Researcher: The target is alpha-ribazole phosphatase from Fusibacter, and the sequence used may be only one domain of it.
Target sequence: MSKKTLYLIRHCRPTLVDGQRRFIGQTDLPLSEDGVIQAKALGQFFKDKDIEAIYCSDLMRSYDTAKEIGLQNELHVQVITAFKEINLGQWEGETFAEIARCYPEAFQARGQDIGYFRPPEGESFIDLSKRVLPIFEKIIRQDNKSVVIVGHAGVNRMILCNLLNIQMKNMFKISQNYGGINIIQGKISDLRLKTLNMLLEEIRE
Starting binder, a nanobody numbered sequentially from its first residue: QVQLQESGGGLVQAGGSLRLSCAASGSISRILKMGWYRQAPGKQREFVAISTSGTINYAGSVKGRFTISRDNAKNTVYLQMNSLEPEDTAVYYCNVLVNNEFYWGQGTQVTVSA

Modelled complex:
């Protein structure tokens, strides 16, 4: 019987074009200067955690976050293309306000059926689950006792919903901030969420 | 080891066009992504466009004006930039994900005069 510790992290802060909330998806934004500082703090946090493996997506913001942790902990990062964020298709790069104004029926349909809605040329969250969950299960069954996965807000929410049997319609009730750490522990058959969305820079005792 | 060779930058008047290219060479087993980023003076590096085997994405500011394409036989990515505006002035960087690592080009200057 081996106890696992999984650190499921949302990538650090990306460079945002103008501070407005936009549909990012698979748009390959680099980390901002603040995001690099966050990633270095994550690397420092893990120095005494005896982590054995680090996984990330093929998006730069995930890779660069994971790379910083790996460099400080003498681990090579493993890129998992299936962990890339949801593809938001033709909506990528657009502001939420502009999509709501220009395509109000599509915007409302997404809000009412988050699991099945697909932006034009994009993915639904059910599509996301079909590529994410099998690879996640494969990783968690490996022999490593302590694992880091640097994912994305949608990917992390999907994994958490699956582990905790939370219905997909409720996935956005789970907060996932930039650089936020989720800690999951236990046997593979009984993984438990011990910490949700911990932020290093905002944690006070 | 992977090397990137960028070309095609320069000075152009507003409304004009430029075509950037970036060829990857060296120990290449598999290129997962090829893309373009840019950095204007005093700003952080920003995303412009990427191409993967199944997906092409553009920054909102360049949609409809810029086109990314790849020649996989030559391990080369291109950026056709049309209807250039002074705000497009920046150093443009090629970026590739190959052999489980990201590589950056040295950058090529694009200057768009009013």
């Amino acid at each position: 019987m081996s106890k696992k510790t999984l650190y499921l992290i949302r990538h650090c802060r990306p460079t945002l074009v103008d501070g407005q909330r936009r549909f990012i998806g698979q748009t390959d934004l680099p980390l901002s200067e603040d995001g690099v500082i966050q990633a270095k703090a994550l690397g420092q946090f893990f120095k005494d955690k005896d982590i054995e493996a680090i996984y990330c997506s093929d998006l730069m913001r995930s890779y660069d976050t994971a790379k910083e942790i790996g460099l400080q902990n003498e681990l090579h990062v493993q890129v998992i293309t299936a962990f890339k964020e949801i593809n938001l298709g033709q909506w990528e790069g657009e502001t939420f306000a502009e999509i709501a104004r220009c395509y109000p029926e599509a915007f409302q349909a997404r809000g009412q059926d988050i699991g099945y809605f697909r932006p034009p040329e994009g993915e639904s969250f059910i599509d996301l689950s079909k590529r994410v969950l099998p690879i996640f299960e494969k990783i968690i069954r490996q022999d490593n006792k302590s694992v880091v996965i640097v994912g994305h807000a949608g990917v992390n929410r999907m994994i958490l919903c699956n582990l905790l049997n939370i219905q997909m319609k409720n996935m956005f009730k789970i907060s996932q901030n930039y650089g936020g750490i989720n800690i999951i522990q236990g046997k593979i058959s009984d993984l438990r969420l011990k910490t949700l969305n911990m932020l290093l820079e905002e944690i006070r005792e | 080891q992977v090397q990137l060779q960028e070309s095609g930058g320069g000075l152009v008047q507003a409304g004009g066009s430029l075509r950037l290219s970036c060829a990857a060479s060296g120990s290449i087993s598999r290129i997962l992504k090829m893309g373009w980023y840019r950095q204007a003076p005093g700003k952080q590096r920003e995303f412009v466009a990427i191409s993967t085997s199944g997906t092409i994405n553009y920054a909102g500011s360049v949609k409809g004006r810029f086109t990314i394409s790849r020649d996989n036989a030559k391990n080369t990515v291109y950026l056709q930039m049309n209807s250039l505006e002074p705000e497009d002035t920046a150093v443009y960087y090629c970026n590739v994900l190959v052999n489980n690592e990201f590589y950056w080009g040295q950058g090529t200057q694009v200057t768009v005069s009013a």
No binding has been measured for anything discussed here; every structure and every outcome is computed.

Researcher: The first trial is L97P. Leu97 sits in the binder's CDR3 and packs against the target's Asp58. Tell me whether L97P affects how the binder binds the target.

Modeller: It seems to: predicted binding weakens by a wide margin. The model can no longer place the binder on the target with confidence, so there are no new contacts to read. Proline's rigid ring probably disturbs the loop that holds this position. The starting design remains the parent sequence, meaning the best design so far.

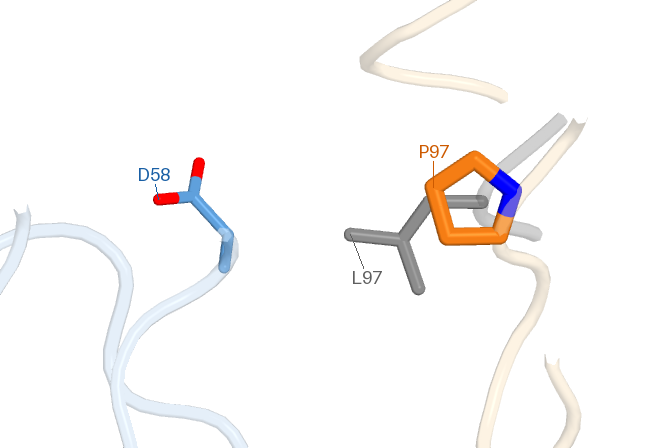
L97P, with the old side chain in gray, the new one in orange and the target's Asp58 in blue, laid onto the earlier design's pose. The close-ups each come from a single predicted structure, whose polar contacts are dashed; some don't hold up in repeat predictions, and the text doesn't count them.

Researcher: The next trial pairs N100T with F102Q, both in CDR3. The side chain of Asn100 hydrogen-bonds to the backbone of the target's Val77 and Val79 and packs on Val79. Phe102 packs on the target's Met60 and Tyr63. Is binding preserved, improved, or reduced following the pair?

Modeller: Reduced, and the predicted loss is large. Again no reliable placement comes out. Threonine is shorter than asparagine, and glutamine lacks phenylalanine's aromatic ring, so either substitution could be costly, but the pair can't tell us which one matters. The parent sequence is unchanged.

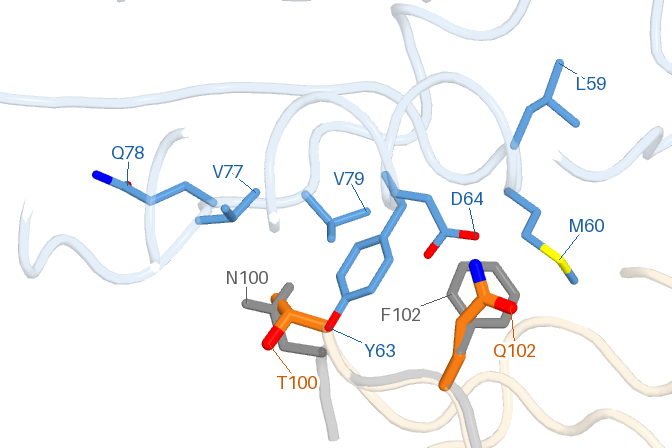
N100T and F102Q laid onto the earlier design's pose, with the target's Met60, Tyr63, Val77 and Val79 among the residues drawn.

Researcher: Now E101V. Glu101, also in CDR3, makes only slight contact with the target's Tyr63 and Lys67. Does the E101V variant bind the target more tightly than the parent sequence does?

Modeller: No, less tightly, by the prediction; the drop is plain, though not among the largest. The variant's position on the target is uncertain, so its contacts can't be described. A likely reason is charge: valine gives up a negative group close to the positive Lys67. The parent sequence stays as it was.

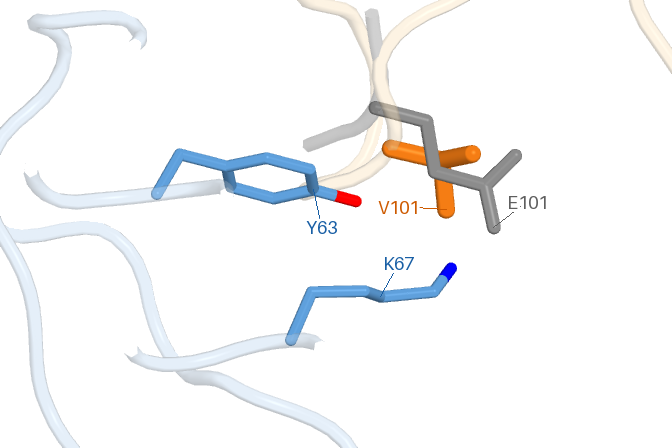
E101V beside the target's Tyr63 and Lys67.

Researcher: This trial combines T55E and N100I. Thr55, in CDR2, only grazes the target's Gln26 and Asn87. Asn100 has the backbone hydrogen bonds to Val77 and Val79 already described. Predict the direction in which the pair shifts affinity for the target.

Modeller: Downward; affinity likely drops, and by a lot. The pose isn't trustworthy here either. Isoleucine's side chain can't hydrogen-bond, which may hurt at position 100, but T55E changes at the same time, so the blame can't be assigned. Neither substitution is kept.

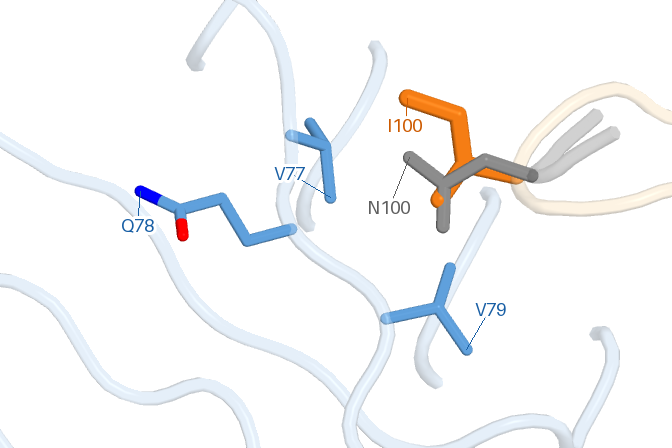
N100I laid onto the earlier design's pose, near the target's Val77, Gln78 and Val79.

Researcher: Next come G54E and F102W together. Gly54, in CDR2, has no steady contact with the target, while Phe102 packs on Met60 and Tyr63. Tell me whether this pair affects how the binder binds the target.

Modeller: It seems to: predicted binding improves, plainly. Trp102 keeps the packing on Met60 and Tyr63, and Glu54 still has no steady partner. Elsewhere, the binder's Lys33 gains a salt bridge with the target's Asp58, while Tyr37 loses its hydrogen bond to Asp28, Phe47 its packing on Leu29, and Asn57 its hydrogen bond to Glu92. Tryptophan's larger aromatic surface may help, but the pair doesn't isolate it. Both substitutions carry forward into a new parent sequence.

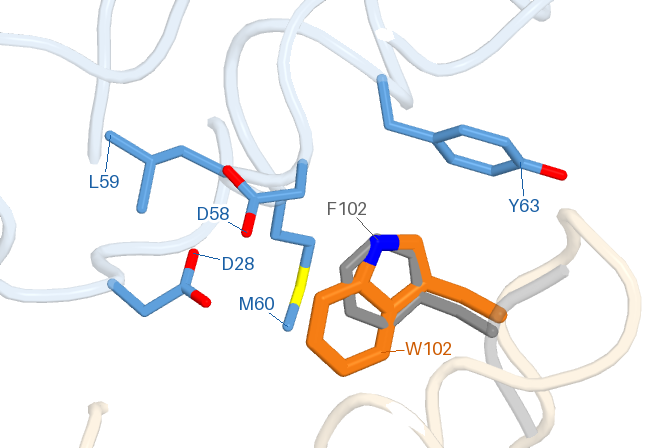
F102W, with the target's Met60 and Tyr63 among the residues drawn.

Researcher: On that parent, the trial is L97I with E101K. Leu97 packs on the target's Asp58, and Glu101 now forms a salt bridge with Lys67. Is binding preserved, improved, or reduced?

Modeller: Reduced, with a large predicted loss and no dependable pose. Lysine at 101 would set a positive charge near the target's positive Lys67, a plausible source of repulsion. Since L97I comes along with it, that remains a suspicion. The parent sequence stays.

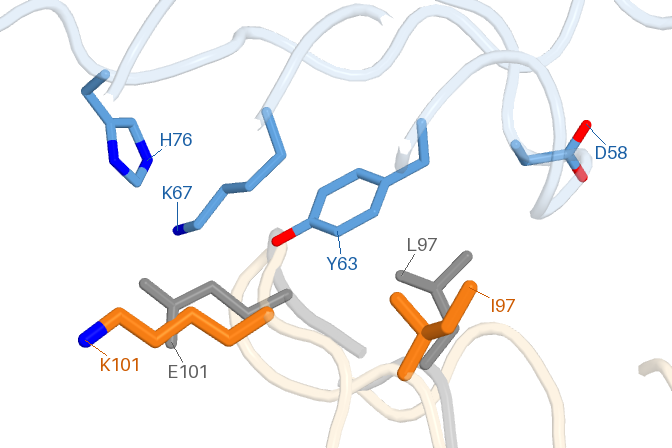
L97I and E101K laid onto the earlier design's pose, with the target's Asp58 and Lys67 among the residues drawn.

Researcher: Now T52S and S53D, neighbours in CDR2. Neither Thr52 nor Ser53 has a steady contact with the target. Does the double variant bind the target more tightly than the parent sequence does?

Modeller: Yes, more tightly, according to the prediction, and the gain is plain. Yet Ser52 and Asp53 make no steady contact either, so the interface offers no explanation. Both are carried forward, with their separate contributions unknown.

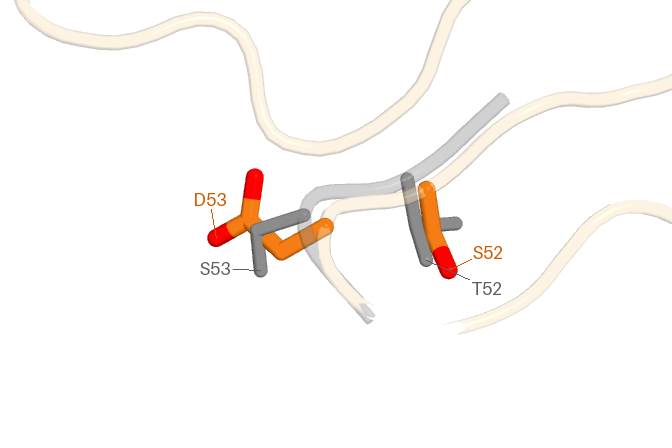
T52S and S53D, with no target residue close enough to be drawn.

Researcher: The next substitution is N57L. Asn57, in CDR2, now has only marginal contact with the target's Gln26 and Glu92. Predict the direction in which N57L shifts affinity for the target.

Modeller: Upward; affinity likely rises, by a plain step. Leu57 packs against both Gln26 and Glu92. The likely reason is that a nonpolar side chain makes fuller use of this spot than asparagine does. Leu57 joins the parent sequence.

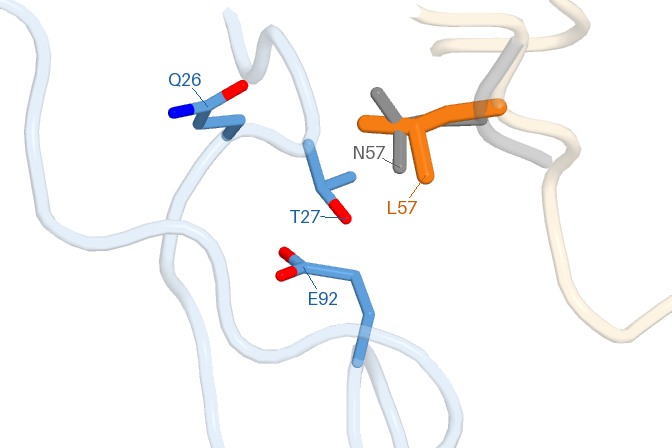
N57L beside the target's Gln26, Thr27 and Glu92.

Researcher: Staying at that position, the trial is L57A, replacing the leucine that packs on Gln26 and Glu92. Tell me whether L57A affects how the binder binds the target.

Modeller: It seems to: predicted binding weakens greatly. Ala57 has no steady contact with the target. Alanine is nonpolar too, so size is the probable issue: its side chain is too small to replace the packing. Leu57 stays in the parent sequence.

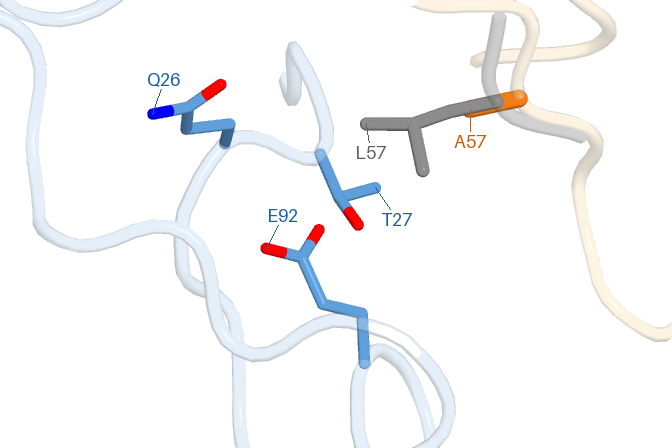
L57A beside the target's Gln26, Thr27 and Glu92.

Researcher: And L57I, again in place of the leucine on Gln26 and Glu92? Is binding to the target preserved, improved, or reduced?

Modeller: Preserved, as far as the prediction can tell. Ile57 packs on Gln26 and Thr27, exchanging one neighbour for another. Isoleucine matches leucine in bulk and nonpolar character, which probably explains the tie. With no gain, the parent sequence keeps leucine.

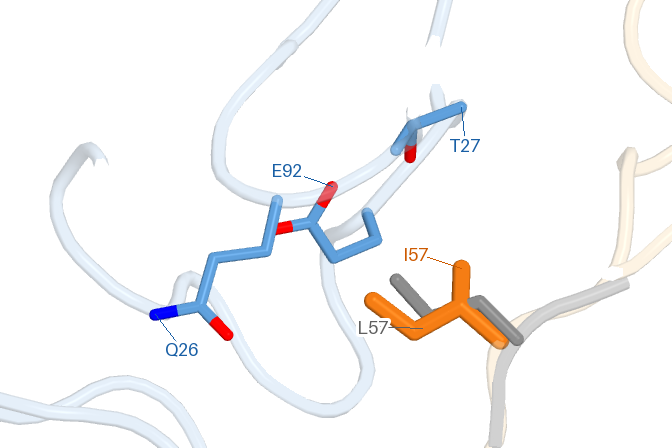
L57I beside the target's Gln26, Thr27 and Glu92.

Researcher: This trial joins K33Q to L57F. Lys33, in CDR1, forms a salt bridge with the target's Asp28, and its side chain hydrogen-bonds to the backbone of Asp58 and packs on that residue. Leu57 packs as before. Does the double variant bind more tightly than the parent sequence does?

Modeller: No, far less tightly, by the prediction, and the model doesn't settle on a confident placement. Glutamine is uncharged, so it can't keep the salt bridge to Asp28, a likely cost. Phenylalanine at 57 may or may not add to the loss. The parent sequence is unchanged.

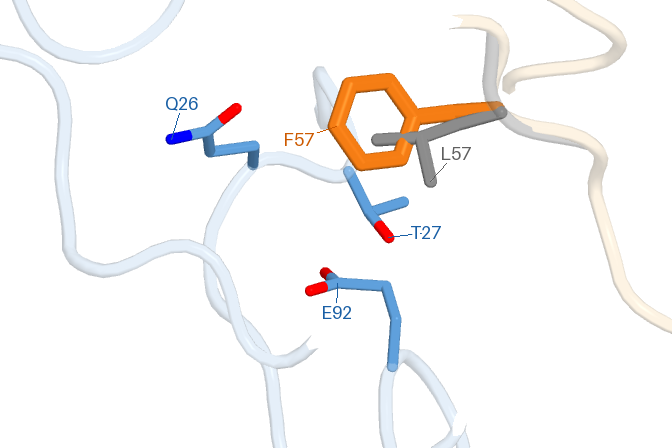
L57F laid onto the earlier design's pose, near the target's Gln26, Thr27 and Glu92.

Researcher: Next, N95V. Asn95 lies in CDR3 and has only a slight touch on the target's Met60. Predict the direction in which N95V shifts affinity for the target.

Modeller: Upward; affinity likely rises, plainly. Val95 packs on Met60, and the binder's Phe47 regains its packing on the target's Leu29. A nonpolar side chain probably suits the nonpolar methionine better than asparagine does. Val95 is carried forward.

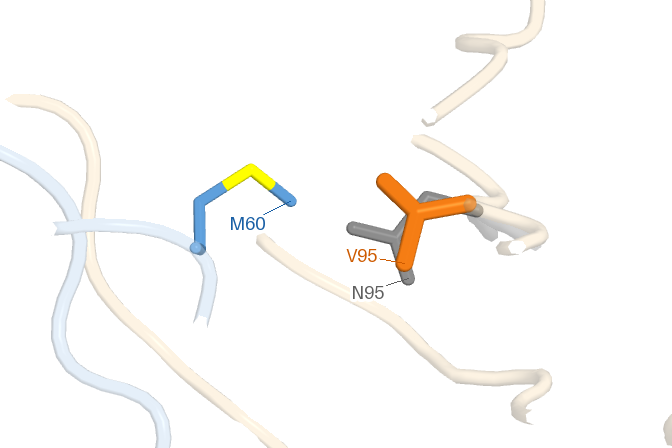
N95V beside the target's Met60.

Researcher: N100I returns, this time alone. In the current parent, the side chain of Asn100 hydrogen-bonds to the backbone of the target's Val79 and packs on that residue. Tell me whether N100I affects how the binder binds the target.

Modeller: It seems to: predicted binding weakens by a large amount. Ile100 still packs on Val79, and its own backbone hydrogen-bonds to Tyr63, but Val95 loses its packing on Met60. The missing side-chain hydrogen bond to Val79 is the likely main cost. The parent sequence keeps Asn100.

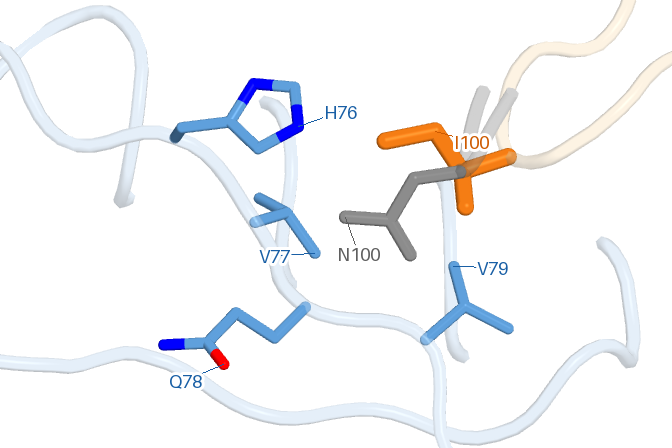
N100I near the target's His76, Val77, Gln78 and Val79.

Researcher: Now L32F with E54Y. Leu32, in CDR1, has a faint contact with the target's Thr81. Glu54, in CDR2, by now forms a salt bridge with the target's Lys84. Is binding preserved, improved, or reduced following the pair?

Modeller: Reduced, and the predicted loss is large. Neither Phe32 nor Tyr54 holds a steady contact with the target. Tyrosine lacks glutamate's negative charge, so losing the salt bridge to Lys84 is a reasonable suspect, though L32F may contribute. The parent sequence stays.

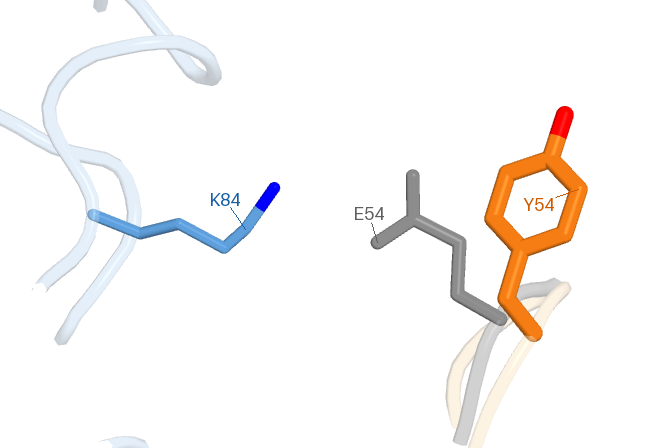
E54Y beside the target's Lys84.

Researcher: This trial pairs L57F with L97N. Leu57 packs on the target's Gln26, and Leu97 on its Asp58. Does the double variant bind the target more tightly than the parent sequence does?

Modeller: No, much less tightly, by the prediction, again without a trustworthy pose. Asparagine is polar where leucine is nonpolar, which may cost packing at 97. L57F has still not been tried alone, so its share is unknown. Neither substitution is kept.

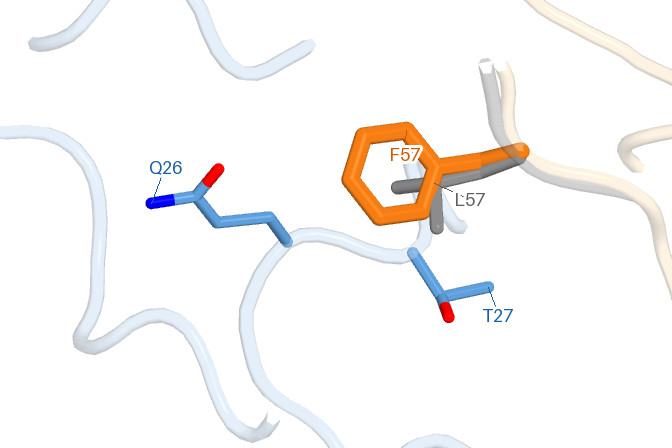
L57F laid onto the earlier design's pose, near the target's Gln26 and Thr27.

Researcher: Next is I50N. Ile50, in CDR2, has little more than a passing contact with the target's Asp28. Predict the direction in which I50N shifts affinity for the target.

Modeller: Neither direction; affinity likely stays about the same. Asn50 hydrogen-bonds to Asp28, and Leu97 gains packing on Val79, but Val95 loses its packing on Met60. The gains and the loss may roughly cancel. The parent sequence keeps Ile50.

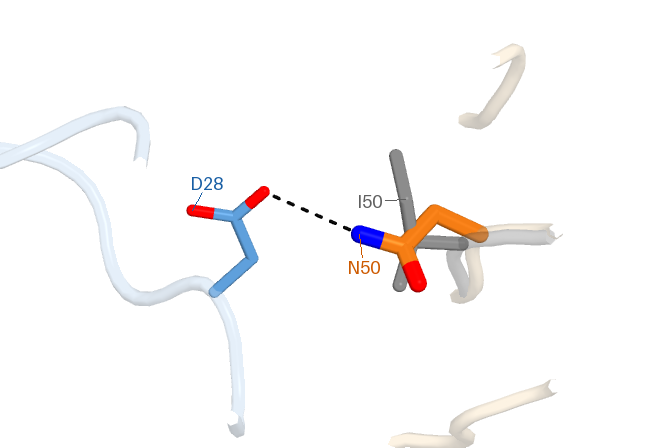
I50N beside the target's Asp28.

Researcher: And N100Q, where the asparagine side chain bonds to the backbone of Val79 and packs on it? Tell me whether this substitution affects how the binder binds the target.

Modeller: It doesn't appear to; predicted binding is about the same. Gln100 keeps both the hydrogen bond to the backbone of Val79 and the packing. Glutamine carries the same amide group as asparagine, which likely explains the match. The parent sequence keeps Asn100.

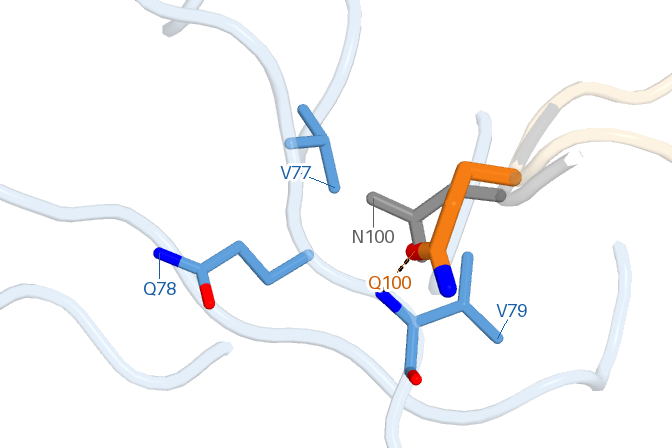
N100Q near the target's Val77, Gln78 and Val79.

Researcher: Which design is the best overall?

Modeller: The parent sequence as it now stands, carrying T52S, S53D, G54E, N57L, N95V and F102W. It is predicted to bind far better than the starting design, and its modelled interface is confident.
Final binder sequence: QVQLQESGGGLVQAGGSLRLSCAASGSISRILKMGWYRQAPGKQREFVAISSDETILYAGSVKGRFTISRDNAKNTVYLQMNSLEPEDTAVYYCVVLVNNEWYWGQGTQVTVSA

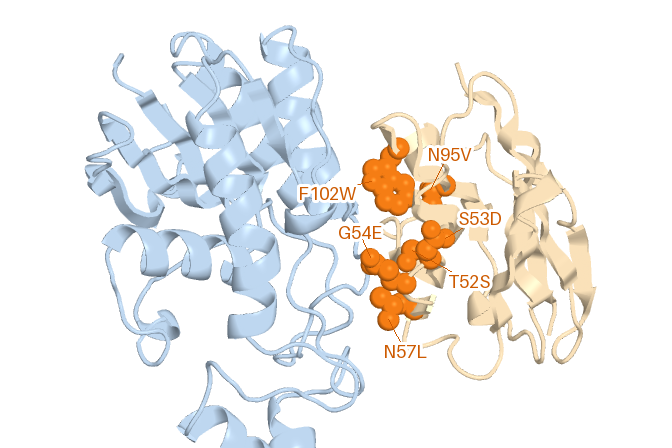
The whole final complex, with the target in pale blue, the binder in pale orange and the side chains that differ from the start as orange spheres.

Researcher: So what does this target want from a binder?

Modeller: The predictions favor matching charge at the edges and nonpolar or aromatic packing around Met60. In CDR1, Lys33 faces the target's Asp28 and Asp58; a positive charge looks valuable, though its only replacement was tested alongside L57F. In CDR3, Glu101 faces Lys67, and losing its negative charge alone is predicted to hurt. In CDR2, Glu54 pairs with Lys84, but its value was never isolated.

Position 57 favors a nonpolar side chain of leucine or isoleucine size. Alanine is too small, asparagine is weaker, and phenylalanine appears only in losing pairs. Position 95 favors valine over asparagine against Met60. Position 102 seems to want an aromatic ring over Met60 and Tyr63, with tryptophan in the best design, although every change there came with another.

Position 100 needs a side chain that can hydrogen-bond to the backbone of Val79: asparagine and glutamine serve equally, while isoleucine fails even alone. Leucine is the safest choice at 97; proline is clearly unfavorable, and isoleucine and asparagine lost only in company. Position 50 tolerates isoleucine or asparagine. The gain from Ser52 and Asp53 has no visible cause at the interface, so it makes a poor general rule.

The framework also carries much of the contact: Tyr37 on Asp28, Pro30 and Met60, Gln44 on Thr15 and Glu33, Phe47 on Thr27, Asp28 and Leu29, and Trp104 on Met60. None of these was varied, so keeping them is the cautious choice, not a tested one.